# Fitting a nanobody to a glutaredoxin

A glutamate on a β-strand marks this site on a glutaredoxin from Bacillaceae, offering its charged carboxylate to hydrogen-bond donors. Beside it lie a loop and a helix. The binder is a nanobody of 113 residues. All structures and binding effects described here are inferred by computation, not observed in experiments.

Target sequence: MRQNEVLVYTSDNCEQSQNVMQLLNQWDVPFQEKNISKHPPYLKELQADKVYATPVTYVRDERILGYQKGKLERLIGRS

Starting nanobody: EVQLVESGGGVVQPGGSLRLSCVASRIIFSLYNMAWYRQTPGNQRDWLATITSSGNTFYADSVKGRFTVSRDNAKNTVYLQMNSLRPEDTALYYCRDKTTGYWGQGTLVTVSS

Numbering is sequential along each chain and follows no antibody scheme. At the start, the binder's CDR2 loop hydrogen-bonds to that glutamate, Glu33, through Thr52, Ser54 and Asn56. Binder Trp47, Thr50 and Phe58 lie against the target helix, while Asn33, Tyr37, Arg96 and Lys98 meet the target loop at Asp28 and Phe31.

## 1. Gly55Asp and Phe58Asn

What do Gly55Asp and Phe58Asn do to binding?

Prediction: They weaken it greatly, and the starting design remains the running best.

Binder Gly55 has no lasting contact, but Phe58 rests on target Gln18, Met21 and Gln22. The candidate has no reliable bound structure. Losing a hydrophobic ring could be responsible, as could losing glycine's flexibility.

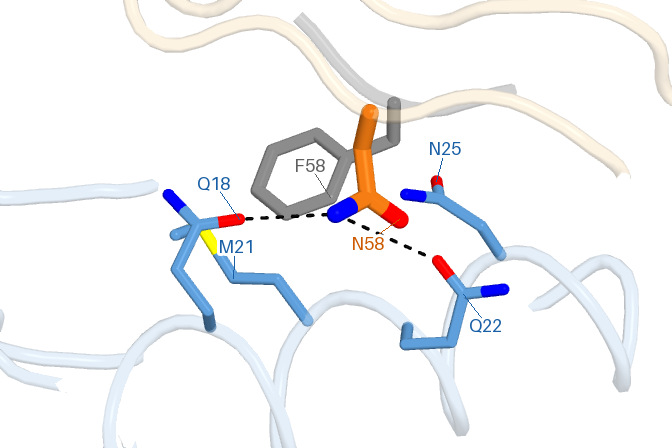
Phe58Asn beside target Gln18, Met21 and Gln22, with the old side chain gray, the new one orange and target residues blue. The close-ups each come from a single predicted structure, whose polar contacts are dashed; the description keeps to bonds found in a majority of the models.

## 2. Ser54Ile and Thr99Trp

Does the candidate with Ser54Ile and Thr99Trp bind more tightly than the running best?

Prediction: No; binding is much weaker.

Isoleucine lacks the hydroxyl with which binder Ser54 bonds to target Glu33. Tryptophan adds bulk where Thr99 only grazes target Pro30 and Phe31. Either could hurt, but the candidate's placement is too uncertain to tell.

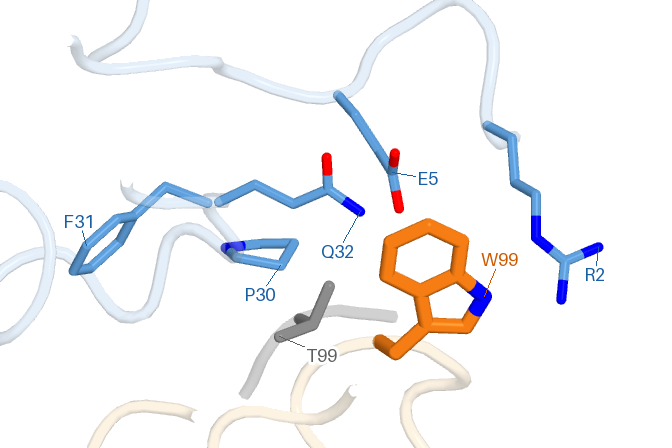
Thr99Trp near target Pro30, Phe31 and Gln32.

## 3. Thr57Leu, Phe58Leu and Thr100Asp

What is the likely effect of Thr57Leu, Phe58Leu and Thr100Asp?

Prediction: Likely a loss in binding, so the starting design stays.

Of the original residues, Phe58 covers the target helix, Thr100 brushes target Pro30 and Thr57 has no regular partner. No dependable complex emerges, so contacts cannot explain the loss.

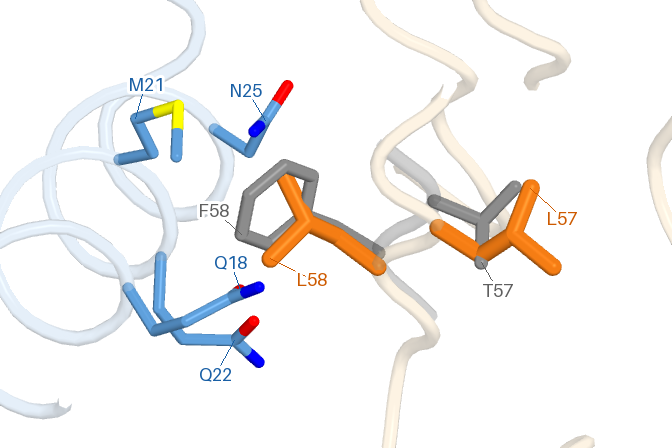
Phe58Leu and Thr57Leu beside target Gln18, Met21 and Gln22.

## 4. Lys98Gln and Thr100Asp

Does the candidate with Lys98Gln and Thr100Asp outperform the running best at binding?

Prediction: Yes, by a wide margin. Both substitutions are carried forward.

In CDR3, Lys98 leans on target Asp28. Gln98 instead hydrogen-bonds to target Asn25, while keeping the backbone pairing with Phe31. Asp100 skims target Pro30 as threonine does.

Elsewhere, binder Asn33 settles against target Phe31, Thr99 bonds to that residue's backbone, and the Ser54 backbone bonds to target Glu33, although Asn56 releases it. Glutamine's amide plausibly suits the amide of Asn25, but this candidate cannot divide the credit between its substitutions.

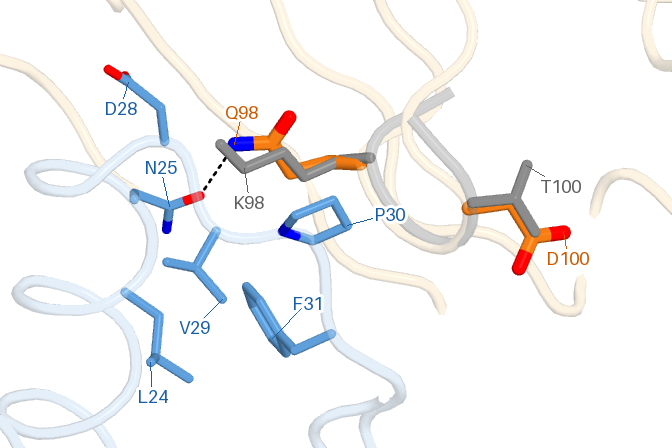
Lys98Gln and Thr100Asp with target Asn25, Asp28, Pro30 and Phe31.

## 5. Thr52Arg and Phe58Tyr

What do Thr52Arg and Phe58Tyr do to binding?

Prediction: They weaken it sharply and are dropped.

Arginine might seem a natural partner for target Glu33, but binder Thr52 already fits against it and donates a hydrogen bond. A long side chain may not fit there, and tyrosine adds a hydroxyl to the ring lying on target Met21. Without a trustworthy pose, both explanations are tentative.

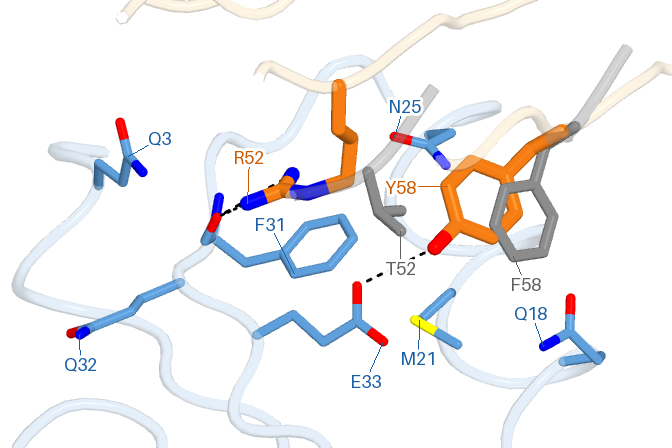
Thr52Arg and Phe58Tyr with target Gln18, Met21 and Glu33.

## 6. Gln98Ala and Asp100Glu

With Gln98Ala and Asp100Glu, does the nanobody bind more tightly than the running best?

Prediction: No; binding is weaker, and Gln98 and Asp100 stay.

Ala98 preserves the backbone bond to target Phe31 but loses the bond to Asn25. Glu100 still only brushes target Pro30. Binder Asn56 regains target Glu33, while binder Asn33 stops resting on Phe31. This suggests that the Gln98 amide matters, though its effect is not isolated.

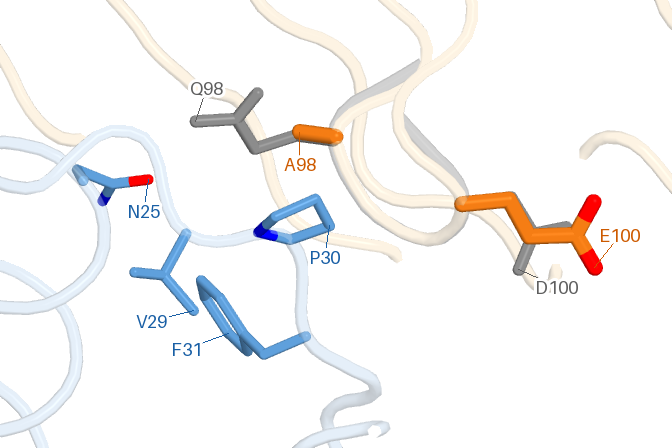
Gln98Ala and Asp100Glu near target Asn25, Pro30 and Phe31.

## 7. Ile28Asp, Thr57Leu and Phe58Leu

What is the likely effect of Ile28Asp, Thr57Leu and Phe58Leu?

Prediction: Likely a gain in binding. This candidate becomes the running best.

Leu58 keeps the contacts with target Met21 and Gln22 but gives up Gln18, which Leu57 now touches lightly. Binder Trp47 gains a hydrogen bond to target Asn25, and Asn56 both meets Met21 and bonds to Glu33. The binder's residue 28 has no stable contact before or after.

A smaller hydrophobic residue at 58 may let its neighbors settle closer. Yet the same leucines accompany a loss in candidate 3, so the gain may depend on Gln98 or on an indirect effect of Ile28Asp.

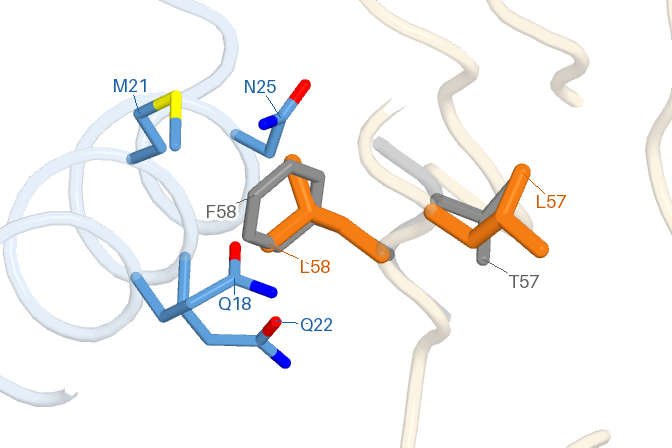
Phe58Leu and Thr57Leu with target Gln18, Met21, Gln22 and Asn25.

## 8. Thr50Arg, Ser53Phe and Asn56Gln

Does the candidate with Thr50Arg, Ser53Phe and Asn56Gln outperform the running best?

Prediction: No, it underperforms badly.

In the running best, Thr50 hydrogen-bonds to target Asn25, while Ser53 and Asn56 bond to Glu33. Every replacement is larger, so crowding is a reasonable guess, although no credible complex is available to check it.

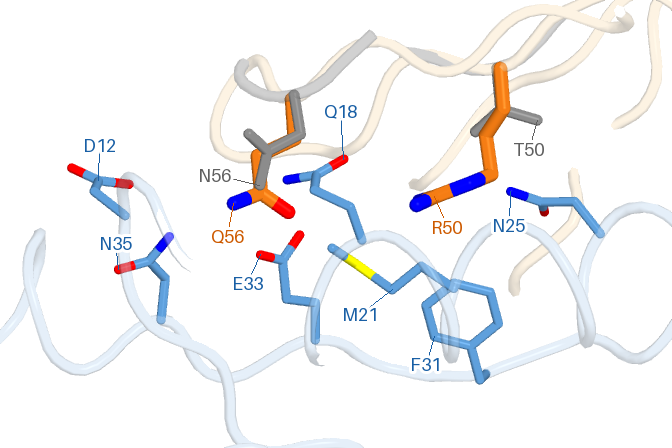
Asn56Gln and Thr50Arg with target Met21, Asn25 and Glu33.

## 9. Ser53Asp, Tyr59Phe and Asp100His

What do Ser53Asp, Tyr59Phe and Asp100His do to binding?

Prediction: They weaken it severely, leaving the pose uncertain.

Aspartate at 53 replaces a donor to target Glu33 with a like charge, making repulsion a suspect. Binder Tyr59 bonds to target Gln22 through its backbone, which phenylalanine retains, and Asp100 hardly meets Pro30. Even so, neither of those substitutions is cleared.

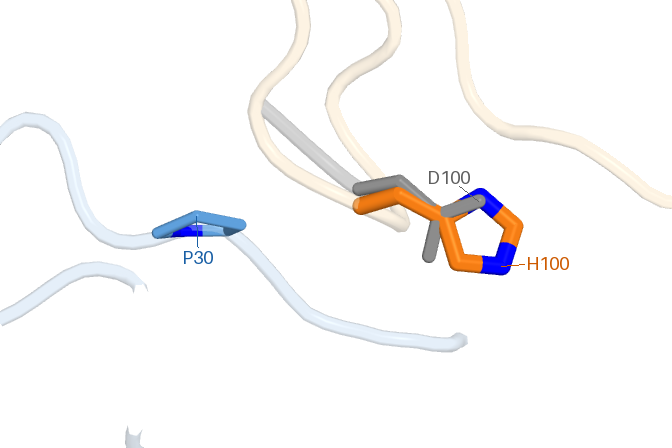
Asp100His beside target Pro30.

## 10. Leu58Lys, Tyr59Phe and Gly101Ala

Do Leu58Lys, Tyr59Phe and Gly101Ala give tighter binding than the running best?

Prediction: No; binding is far weaker.

Lysine brings a charge to where binder Leu58 covers target Met21 and Gln22, which may be costly. Tyr59 also loses its hydroxyl, and Gly101, next to target Pro30, loses flexibility. The candidate cannot be placed reliably, and the cause stays open.

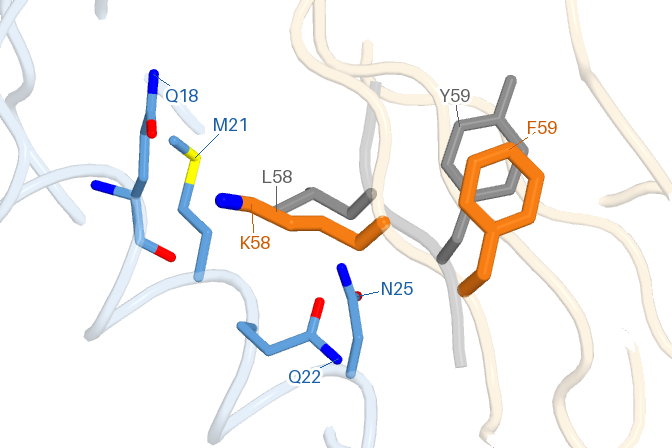
Leu58Lys and Tyr59Phe near target Met21 and Gln22.

## 11. Thr52Ser and Ser54Gln

What is the likely effect of Thr52Ser and Ser54Gln?

Prediction: Likely a large loss in binding, with no well-defined complex.

Serine keeps the hydroxyl of binder Thr52 but lacks a methyl that may help it fit against target Glu33. Binder Ser54 uses its backbone and side chain in hydrogen bonds spanning target Glu33, Asn35 and Lys38. Glutamine is probably too long to reproduce that network.

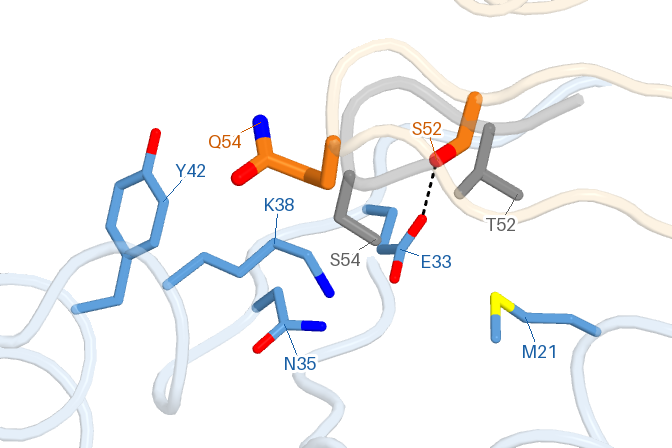
Ser54Gln and Thr52Ser with target Glu33, Asn35 and Lys38.

## 12. Asn33Thr, Ser54Tyr and Leu58Ser

Does the candidate with Asn33Thr, Ser54Tyr and Leu58Ser outperform the running best?

Prediction: No, it falls far short.

Binder Asn33 bonds to the backbone of target Phe31, Ser54 holds the strand around Glu33, and Leu58 covers Met21. The substitutions could therefore disturb loop, strand and helix contacts together, though no secure pose shows which give way.

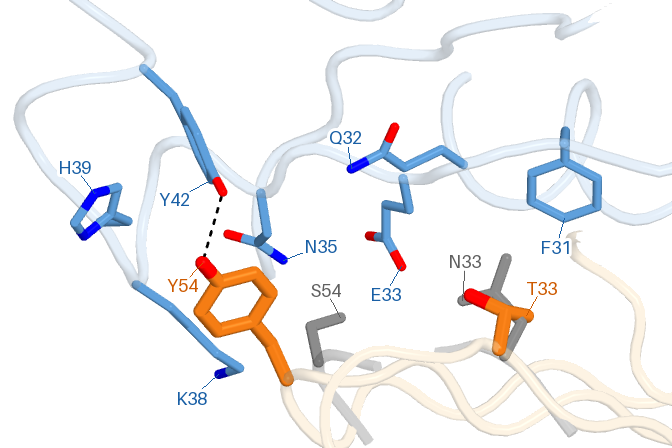
Ser54Tyr and Asn33Thr with target Phe31, Glu33 and Asn35.

## 13. Ser30Glu and Asp100Glu

What do Ser30Glu and Asp100Glu do to binding?

Prediction: Nothing notable; binding holds about steady, and the running best is unchanged.

Binder position 30 still has no consistent partner, and either acid at 100 merely grazes target Pro30. This apparent tolerance of Asp100Glu points to Gln98Ala as the likelier cause of the loss in candidate 6.

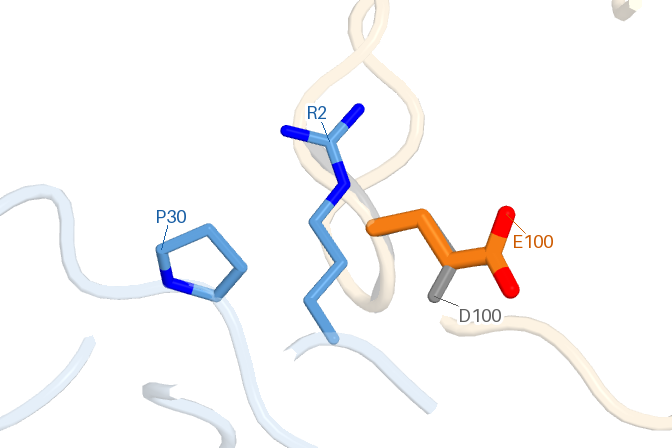
Asp100Glu near target Arg2 and Pro30.

## 14. Thr50Ser and Thr52Lys

Does the candidate with Thr50Ser and Thr52Lys bind more tightly than the running best?

Prediction: No; binding is much weaker, and no convincing pose emerges.

Each binder threonine combines close packing with a hydrogen bond, Thr50 at target Asn25 and Thr52 at Glu33. As with arginine earlier, a positive charge at 52 may be no substitute for fit, although the methyl lost at 50 could also matter.

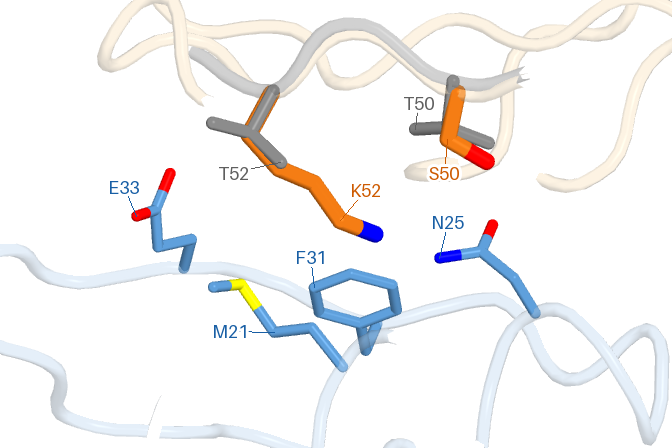
Thr52Lys and Thr50Ser laid onto the earlier design's pose, beside target Asn25 and Glu33.

## 15. Ser54Gln and Gly101Pro

What is the likely effect of Ser54Gln and Gly101Pro?

Prediction: Likely a steep loss in binding.

Gln54 lies against target Glu33 and Asn35 but makes none of serine's hydrogen bonds, and Pro101 loses the slight contact with target Pro30. Binder Asn33 and Thr52 lose packing, and Trp47 its bond to target Asn25.

Binder Arg96 gains a salt bridge to target Asp28, Asn56 a bond to Gln18, and Gln98 contact with Pro30. These apparently fail to compensate, perhaps because the Ser54 network is worth more.

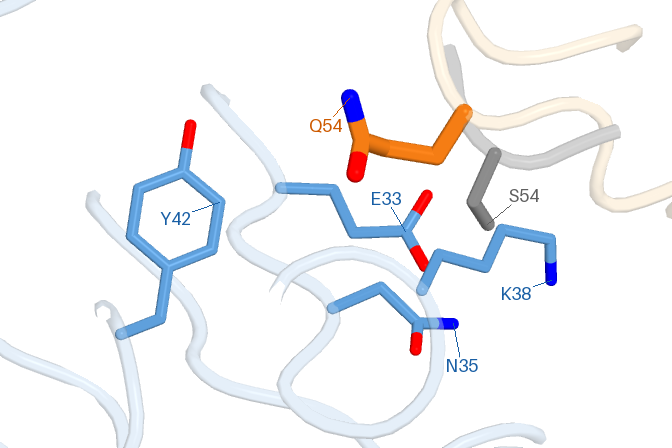
Ser54Gln with target Glu33, Asn35 and Lys38.

## 16. Asn56His, Arg96Trp and Gly101Tyr

Does the candidate with Asn56His, Arg96Trp and Gly101Tyr outperform the running best?

Prediction: No, it underperforms by a large margin.

His56 preserves the contacts with target Met21 and Glu33, and Tyr101 reaches target Arg2. Trp96, however, loses arginine's bond to the backbone of target Asp28 and only skims Pro30. Binder Trp47 and Ser53 also lose hydrogen bonds, and Asn33 its packing. Arg96Trp is the most direct suspect, but it is not tested alone.

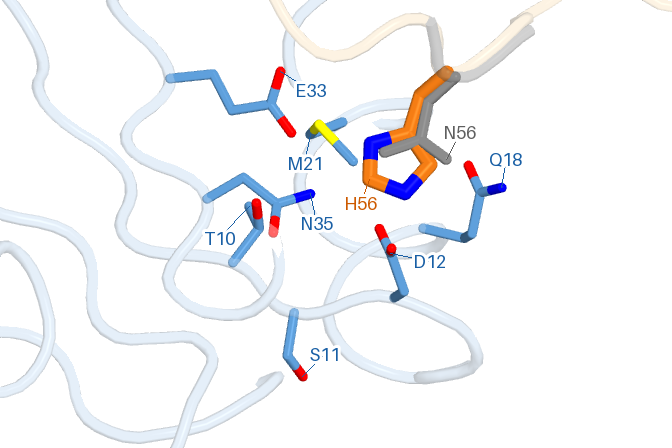
Asn56His with target Gln18, Met21 and Glu33.

## 17. Thr52Asn, Ser54Tyr and Asp100Ser

What do Thr52Asn, Ser54Tyr and Asp100Ser do to binding?

Prediction: They weaken it greatly, and the running best stands.

Binder Thr52 and Ser54, both bonded to target Glu33, give way to an amide and a bulky ring, while position 100 loses its charge near target Pro30. A poorer fit around the glutamate is plausible, though the bound arrangement is unresolved.

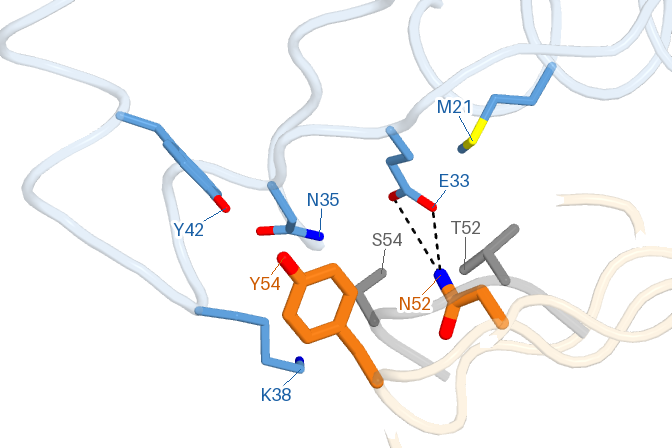
Ser54Tyr and Thr52Asn with target Glu33, Asn35 and Lys38.

## What this target wants from a binder

The best design overall is candidate 7, carrying Ile28Asp, Thr57Leu, Phe58Leu, Lys98Gln and Thr100Asp. It is predicted to bind far better than the start, and its interface is modelled with confidence.

Final nanobody: EVQLVESGGGVVQPGGSLRLSCVASRIDFSLYNMAWYRQTPGNQRDWLATITSSGNLLYADSVKGRFTVSRDNAKNTVYLQMNSLRPEDTALYYCRDQTDGYWGQGTLVTVSS

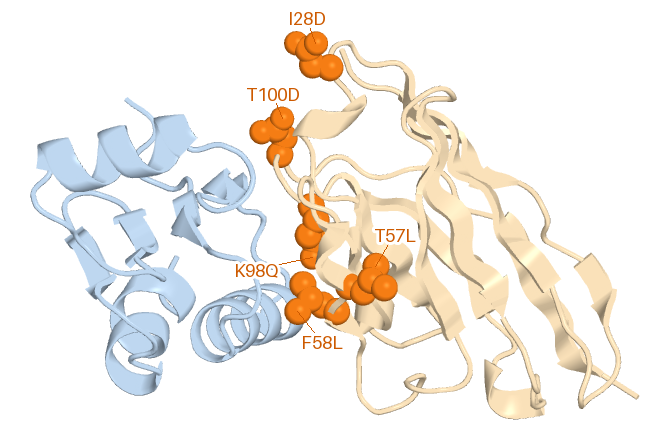
The final complex, with the target pale blue, the binder pale orange and side chains that differ from the start as orange spheres.

The predictions favor compact hydrogen-bond donors around target Glu33, supplied by binder Thr52, Ser53, Ser54 and Asn56. Along the target helix, they favor a hydrophobic residue such as Leu58 over Met21 and Gln22, with binder Trp47, Thr50 and the Gln98 amide bonding to Asn25. At the target loop, binder Tyr37 and Arg96 hold Asp28, while Asn33, Gln98 and Thr99 bond to the Phe31 backbone.

Binder positions 30 and 100 appear to tolerate glutamate. The predictions disfavor candidates with bulky or charged residues at 52 to 54, polar residues at 58, alanine at 98 or tryptophan at 96. Because the substitutions come in groups, each preference is an inference, but together they favor short, well-placed hydrogen-bonding side chains over added size or charge at the center of the site.